Tuning a minibinder against a bacterial potassium channel family protein

The target is a potassium channel family protein from Roseobacteraceae, possibly a single domain of it. The binding site is a mostly helical surface, where nonpolar side chains lie alongside serines and charged residues.

Target sequence: MRIIVVGASRFGVATLKQVMDKGHEAVLVDQSRERLDDISDEVECGLVHGDGTLPSILREAIGDGADVLMMLTNHDEANILGAAVGRSIGVERIVVQIIRPELLPICEELGLDEVVMPHETVARSIVSSLETGDNTRERTETDVENANSTD

Starting binder, 68 residues: SREFLRRAVPVLRELGVMDMTLEEVERRYGPEAAEAVRQYLAGRLTEEEEERVSRVLMRVAQAAAREQ

Computed backbone of the complex, before any changes:
């Protein structure tokens, strides 16, 4: 698949690396040239410097077409807006990260139905592991590392 | 809220919406869209108005982006 990742956040980069490990083609979009330079040393993917909510930047990243757009910045409002614009440009599958659950109604209103809440998911997983009695916990370092960056 | 407004307006400007008259906005995107643009330009919105206006403007951004 060809996948566009918007946001070089810890979660965004972790997701990008797993996308690449599965053999998908990817483009990373971020407003920080420094973060893009750092990532270019670690991952062979397309790089687009810019604001991933702007139609011009999204079109540049999408190129001839994208199978998935992932809005994974640490800014819920940017993620929601960029997802809405990307849907209108023609990307059929869009994943939107949000941190604040009170923004879910806005996502529904804009037709954004694939929403992820990494902190809630990891928190639920951690607490759920306490209920099993045995230590069957798997490492969730990637998710936990991103969660630590938001508090 | 104000963060949505702050981010949505540059998108609308890139799509040419902020260069339209209010009559043109109403014709292309409906009266609710024209009212949202008018209220944004007038300024000094309450928190409730900011929330409503931002949602409308994001829908306008979707519609305008689809047209291009």
């Amino acid at each position: 698949m060809r996948i566009i990742v918007v946001g070089a956040s810890r979660f965004g980069v972790a997701t990008l690396k797993q996308v690449m490990d599965k053999g998908h083609e990817a483009v990373l979009v971020d407003q920080s040239r420094e973060r893009l330079d750092d990532i270019s040393d670690e991952v062979e993917c397309g790089l687009v410097h810019g604001d991933g909510t702007l139609p011009s930047i999204l079109r540049e990243a999408i190129g001839d077409g994208a199978d998935v757009l992932m809005m994974l910045t640490n800014h819920d409002e940017a993620n929601i807006l960029g997802a809405a614009v990307g849907r209108s440009i023609g990307v059929e599958r869009i994943v939107v990260q949000i941190i604040r659950p009170e923004l879910l109604p806005i996502c529904e209103e804009l037709g954004l139905d694939e929403v992820v809440m990494p902190h809630e998911t990891v928190a639920r997983s951690i607490v759920s592991s306490l209920e099993t009695g045995d230590n069957t916990r798997e490492r969730t370092e990637t998710d936990v590392e991103n969660a630590n960056s938001t508090d | 809220s104000r963060e949505f407004l702050r981010r949505a307006v540059p998108v609308l400007r890139e799509l040419g919406v902020m260069d339209m008259t209010l009559e043109e906005v109403e014709r292309r995107y409906g009266p609710e869209a024209a009212e949202a643009v008018r209220q944004y330009l007038a300024g000094r919105l309450t928190e409730e108005e900011e929330e409503r206006v931002s949602r409308v403007l994001m829908r306008v951004a979707q519609a305008a982006a689809r047209e291009q």

All structures and binding outcomes here are computed, not measured.

The binder meets the target with helices 1 and 4. Each candidate mutates the baseline, meaning the best design so far, and its mutations carry forward only if it becomes the new baseline.

What's the verdict on Arg7Lys? In binder helix 1, Arg7 rests against target Glu77 and Ala78.

Prediction: Unfavourable, with weaker binding. Lysine only grazes target Gln31, Asp51, Ala78 and Leu81. Since the charge is preserved, arginine's reach and broad, flat tip probably matter.

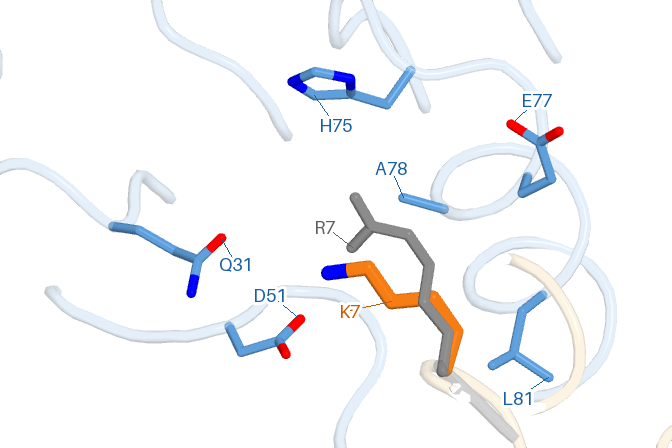
Arg7Lys near target Glu77, Ala78 and Leu81, with the old side chain gray, the new one orange and target residues blue. These views use one predicted model apiece and draw its polar contacts as dashes; a bond that most other predictions lack is treated as absent in the text.

Does Glu14Arg/Arg66Ile make this a weaker binder? Glu14, in helix 1, hydrogen-bonds to the backbone and side chain of target Ser56, while Arg66, in helix 4, brushes target Ser88.

Prediction: Yes, a far weaker binder, with no reliable placement on the target. Losing the Ser56 bonds is a plausible cause, though the two mutations cannot be separated.

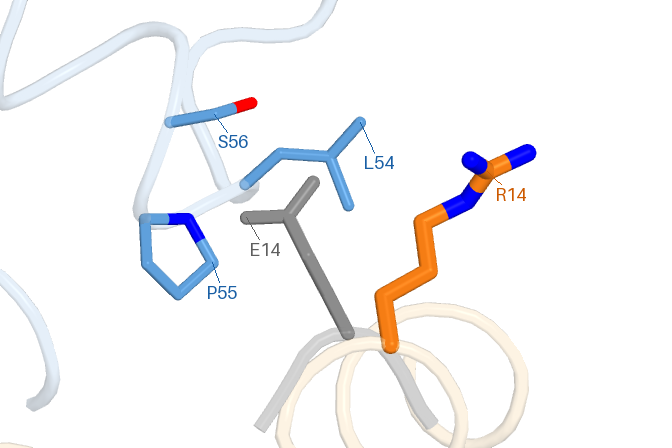
Glu14Arg laid onto the earlier design's pose, beside target Leu54, Pro55 and Ser56.

Would Phe4Ile count as an affinity-maturing change? Phe4, in helix 1, nestles against target Glu77, Ile80, Leu103 and Ile106.

Prediction: No, it erodes affinity. Isoleucine keeps only the Glu77 contact, and extra packing by binder Glu14 and Met58 does not compensate. The smaller side chain seems unable to fill the nonpolar patch as the ring does.

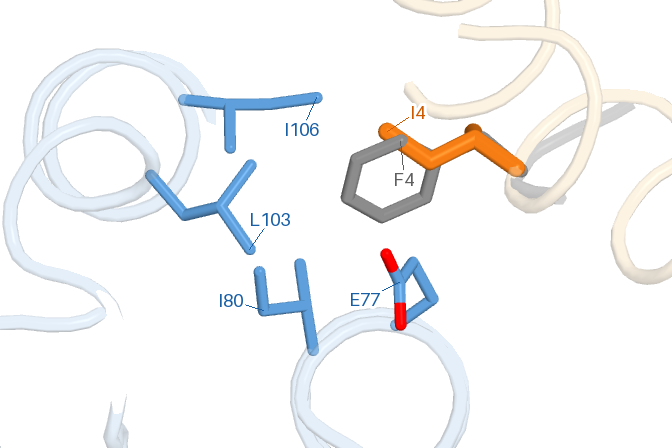
Phe4Ile with target Glu77, Ile80, Leu103 and Ile106.

What's the likely effect of Glu14Phe, which replaces the helix 1 partner of target Ser56?

Prediction: Likely a large loss in binding, and the bound arrangement becomes uncertain. A phenyl ring cannot reproduce glutamate's hydrogen bonds, which suggests that they help anchor the helix.

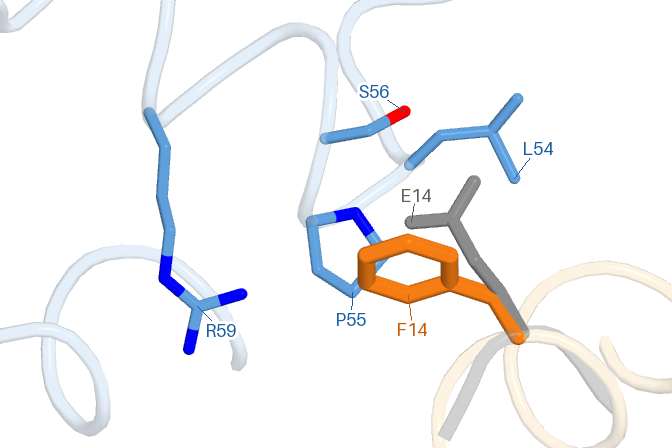
Glu14Phe overlaid on the earlier pose, with target Leu54, Pro55, Ser56 and Arg59.

Does Pro10Lys/Met58Glu bind more tightly or more loosely than the baseline? Pro10, in helix 1, skims target Leu54, and Met58, in helix 4, leans on target Leu110.

Prediction: Much more loosely, with no dependable model of the complex. Putting a carboxylate against nonpolar surface is probably costly, but the lysine may contribute too.

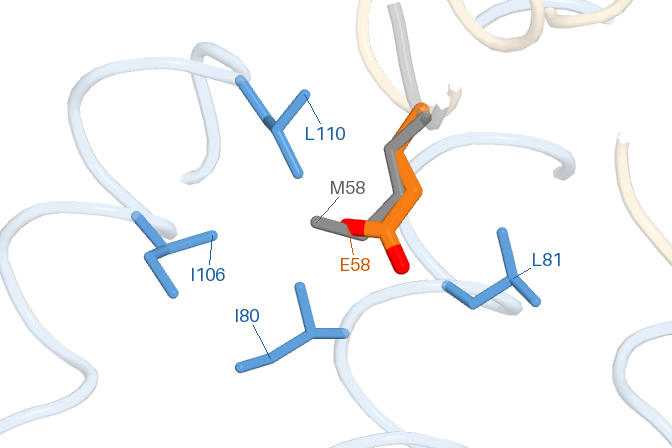
Met58Glu overlaid on the earlier pose, among target Ile80, Leu81, Ile106 and Leu110.

What's the verdict on Phe4Tyr? It adds a hydroxyl to the ring lying against target Glu77, Ile80, Leu103 and Ile106.

Prediction: Strongly unfavourable, with much weaker binding. The ring keeps its neighbours, and binder Glu14 and Met58 gain packing. However, binder Arg55 loses its salt bridge to target Glu109, and binder Ala65 its backbone hydrogen bond to target Arg59. Accommodating the polar hydroxyl may shift the whole binder.

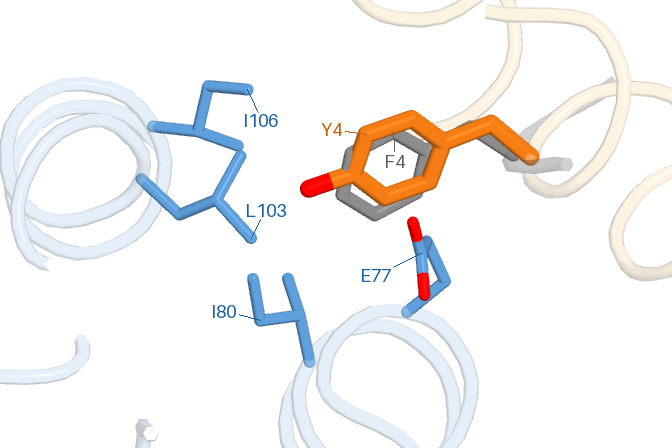
Phe4Tyr with target Glu77, Ile80, Leu103 and Ile106.

Is binding weaker with Glu3Leu/Glu14Met/Arg59Ala/Ala63Met? In helix 1, Glu3 touches the like-charged target Glu77, and Glu14 bonds to target Ser56. In helix 4, binder Arg59 forms a salt bridge with target Glu109, while Ala63 makes no lasting contact.

Prediction: Yes, far weaker, and the binder finds no convincing position. Any relief of charge repulsion is probably outweighed by removing polar links, though no single mutation can be blamed.

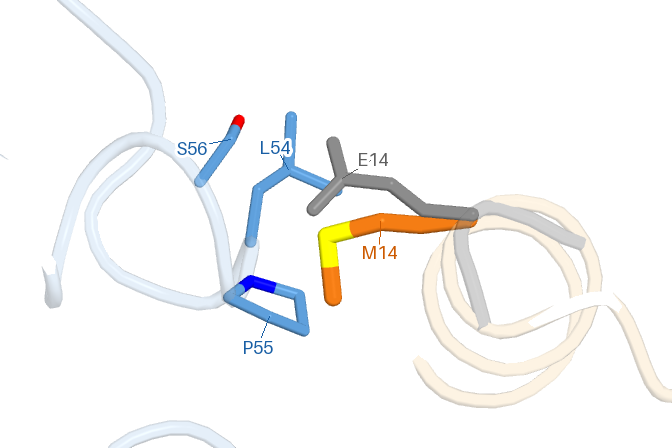
Glu14Met superimposed on the earlier pose, near target Leu54, Pro55 and Ser56.

Would Pro10Ala/Arg44Gly mature affinity? Pro10 lightly touches target Leu54, and Arg44 sits in a binder loop without a steady target partner.

Prediction: Yes, it matures affinity and becomes the baseline. Neither position changes its contacts. Binder Val11 trades target Thr53 for Val85, and binder Glu3 no longer holds its charge close to target Glu77. Alanine may regularize helix 1, or glycine may relax the loop, but the contacts do not settle it.

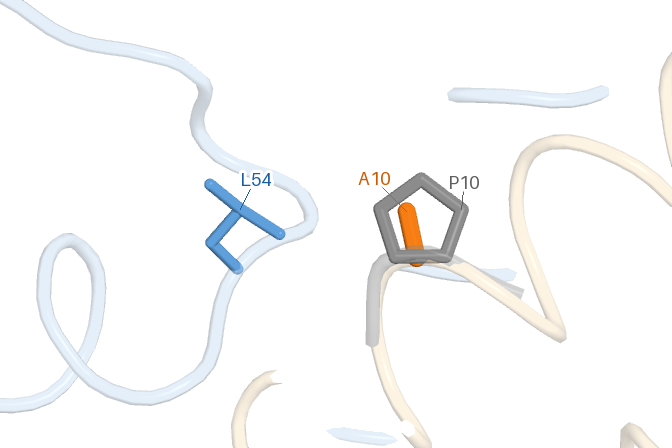
Pro10Ala beside target Leu54.

What's the likely effect of Phe4Tyr/Gln68His? Phe4 still meets target Glu77, Ile80, Leu103 and Ile106, while Gln68, at the binder's tail, grazes target Arg59.

Prediction: Likely a large loss in binding. His68 remains peripheral, but Tyr4 keeps only Glu77, against which binder Glu3 and Arg7 stop packing. Binder Arg55 picks up target Ile106. Given its earlier result alone, tyrosine is the likelier cause.

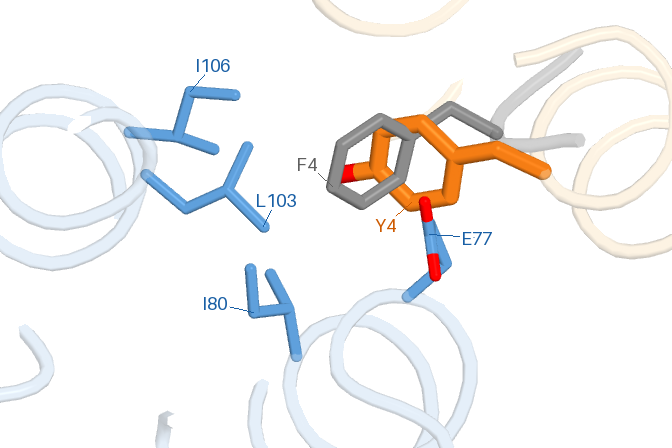
Phe4Tyr in this candidate, with target Glu77, Ile80, Leu103 and Ile106.

Does Ala65Val bind more tightly or more loosely? Ala65, in helix 4, hydrogen-bonds through its backbone to target Arg59.

Prediction: More tightly than the baseline, which it replaces. Valine keeps that bond and adds packing against target Pro55, Ser88 and Ile89, apparently filling space that alanine leaves empty. Binder Gln62 also moves its hydrogen bond from the backbone of target Leu110 to that of Ala84.

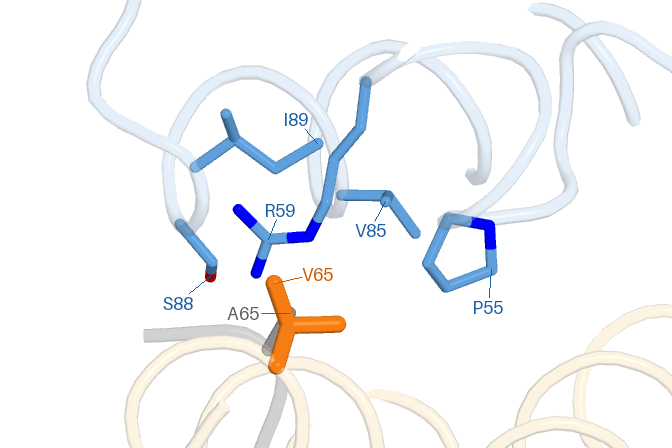
Ala65Val among target Pro55, Arg59, Val85, Ser88 and Ile89.

What's the verdict on Gln62Glu? In helix 4, Gln62 rests on target Ala84 and bonds to its backbone, while its own backbone bonds to target Ser88.

Prediction: Neutral. Binding is about unchanged, so the baseline stays. Glutamate cannot donate the Ala84 hydrogen bond but gains a salt bridge with target Arg87, plausibly an even trade.

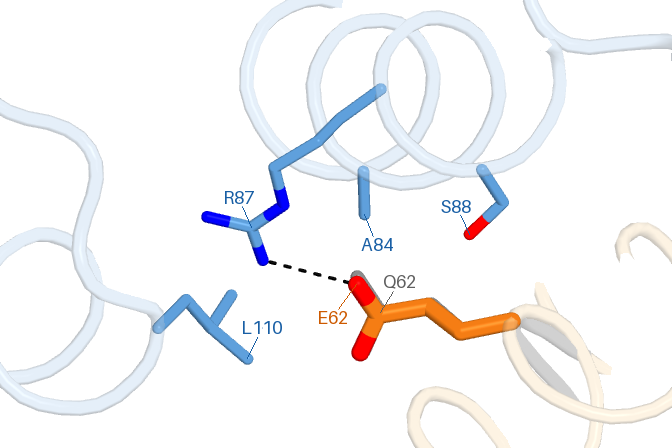
Gln62Glu with target Ala84, Arg87, Ser88 and Leu110.

Does Met58Ile weaken the binder? In the current baseline, this helix 4 methionine lies against target Leu81 and Ile106.

Prediction: Not weaker but stronger, giving a new baseline. Isoleucine contacts target Leu81 and Leu110. It remains nonpolar and is less flexible than methionine, so it may settle between these leucines at lower cost.

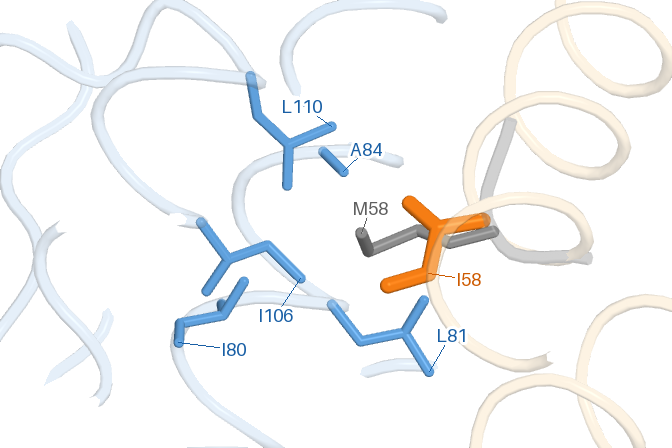
Met58Ile among target Ile80, Leu81, Ala84, Ile106 and Leu110.

Would Glu35Asp/Gln62Glu be affinity-maturing? Glu35, in helix 3, has no regular target contact, and Gln62 engages target Ala84 and Ser88.

Prediction: No, affinity stays about flat, and the baseline stands. Asp35 remains uninvolved, while Glu62 again pairs with target Arg87 and gives up hydrogen bonding. Binder Arg59 leaves target Glu109 to sit against Leu110, near the like-charged Arg87, which may help cancel any benefit.

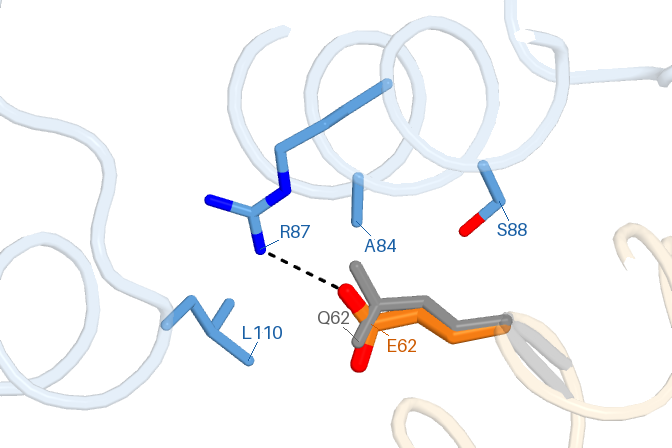
Gln62Glu in this candidate, near target Ala84, Arg87, Ser88 and Leu110.

What's the likely effect of Leu15Trp/Arg55Met? Leu15, in helix 1, sits on target Pro55, and Arg55, in helix 4, forms a salt bridge with target Glu109.

Prediction: Likely a steep loss in binding. Trp15 still meets Pro55, and Met55 lies along target Ile106, Glu109 and Leu110. Binder Arg7 leaves target Glu77 for a salt bridge with Asp51. The missing Glu109 charge pair, tryptophan's bulk or both could be responsible.

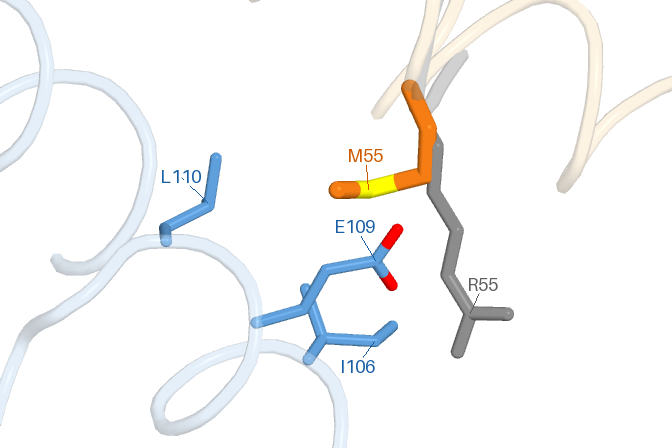
Arg55Met with target Ile106, Glu109 and Leu110.

Is binding tighter or looser with Ser1Ala/Leu15Ser/Val65Leu/Arg66Gln? Ser1, at the binder's tip, brushes target Glu77, and Leu15 covers target Pro55. In helix 4, Val65 touches target Pro55, Ser88 and Ile89 and bonds to target Arg59, while Arg66 leans on Ser88.

Prediction: Far looser. Ala1 and Gln66 keep their predecessors' contacts, but Ser15 hardly reaches Pro55. Leu65 gains target Val85 while losing Ile89 and the Arg59 bond. Too little bulk at binder position 15 and too much at 65 are both plausible causes.

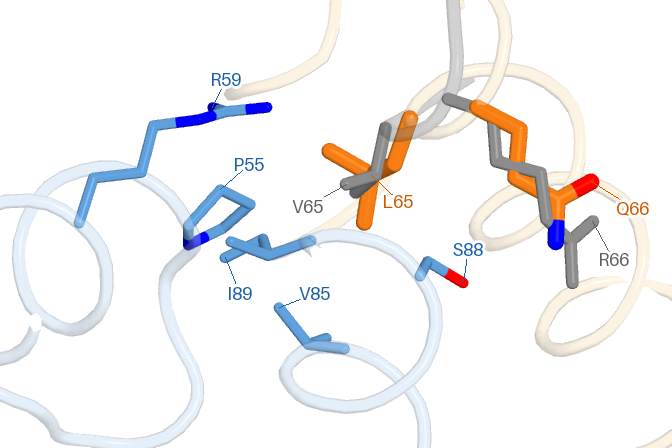
Val65Leu/Arg66Gln with target Pro55, Arg59, Val85, Ser88 and Ile89.

What's the verdict on Glu51Ala, at a helix 4 position with no persistent target contact?

Prediction: Neutral, with binding essentially unchanged and the baseline retained. Alanine finds no partner either, so this side chain probably contributes little to the interface.

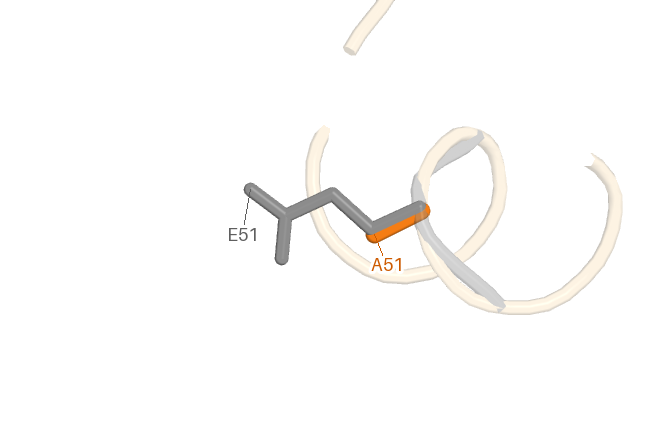
Glu51Ala, with no target residue close enough to draw.

Does Ser1His/Phe4His make a weaker binder? Ser1 skims target Glu77, and Phe4 now rests against target Glu77, Ile80 and Ile106.

Prediction: Yes, a weaker binder. His1 gains a hydrogen bond to target Arg100, but His4 loses Ile106. A smaller, more polar ring probably suits this patch less well, although its effect is not isolated here.

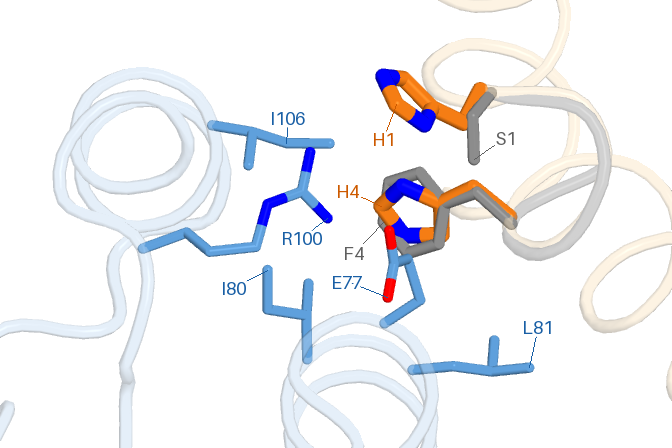
Ser1His/Phe4His with target Glu77, Ile80, Leu81, Arg100 and Ile106.

Would Ala8Ile/Leu41Lys/Ala61Val/Gln62Glu mature affinity? Ala8, in helix 1, just reaches target Leu81. Leu41 in helix 3 and Ala61 in helix 4 lack steady target contacts, and Gln62 engages target Ala84 and Ser88.

Prediction: Yes, it matures affinity and becomes the baseline. Ile8 presses against Leu81, Val61 grazes target Leu81 and Val85, and Lys41 stays uninvolved. Glu62 keeps only its packing against Ala84. Binder Val11 and Ile58 add target Thr53 and Ala84 respectively, while binder Val65 loses target Pro55. Fuller packing around Leu81 is a reasonable explanation, but no mutation can take sole credit.

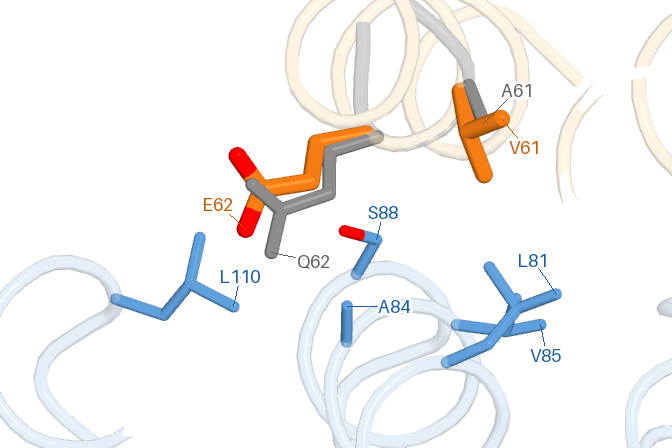
Ala61Val/Gln62Glu with target Leu81, Ala84, Val85, Ser88 and Leu110.

That candidate is the best overall, with a confidently modelled interface and far better predicted binding than the start. It carries Ala8Ile/Pro10Ala/Leu41Lys/Arg44Gly/Met58Ile/Ala61Val/Gln62Glu/Ala65Val.

Final binder: SREFLRRIVAVLRELGVMDMTLEEVERRYGPEAAEAVRQYKAGGLTEEEEERVSRVLIRVVEAAVREQ

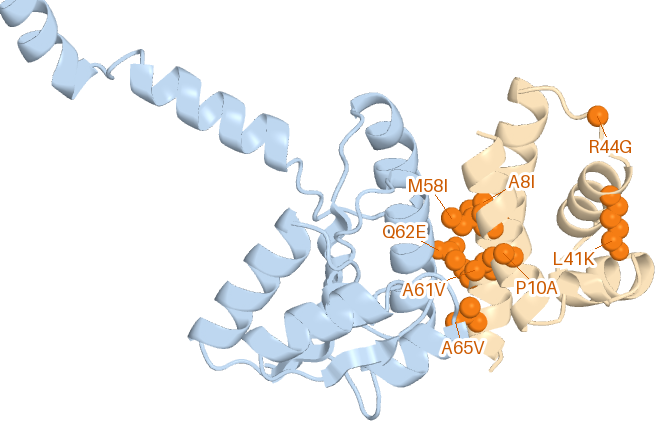
The final complex, with the target pale blue, the binder pale orange and side chains that differ from the start shown as orange spheres.

For this target, the predictions favour compact, branched nonpolar side chains across the site. Binder Ile58 against target Leu81 and Leu110, and binder Val65 against target Ser88 and Ile89, each have support from a single mutation. Binder Ile8, Val11 and Leu15 extend the packing over target Leu81 and Pro55, though their individual contributions are less certain.

Around that core, the predictions favour phenylalanine at binder position 4 against target Ile80 and Ile106, arginine at 7 over target Glu77, and glutamate at 14 bonding to target Ser56. Binder Arg55, paired with target Glu109, also seems worth keeping, while position 62 accepts glutamine or glutamate. They disfavour a smaller or more polar residue at 4, lysine at 7 and loss of the carboxylate at 14. On the less direct evidence of combined mutations, they also caution against a negative charge at 58, large size changes at 15 and leucine at 65.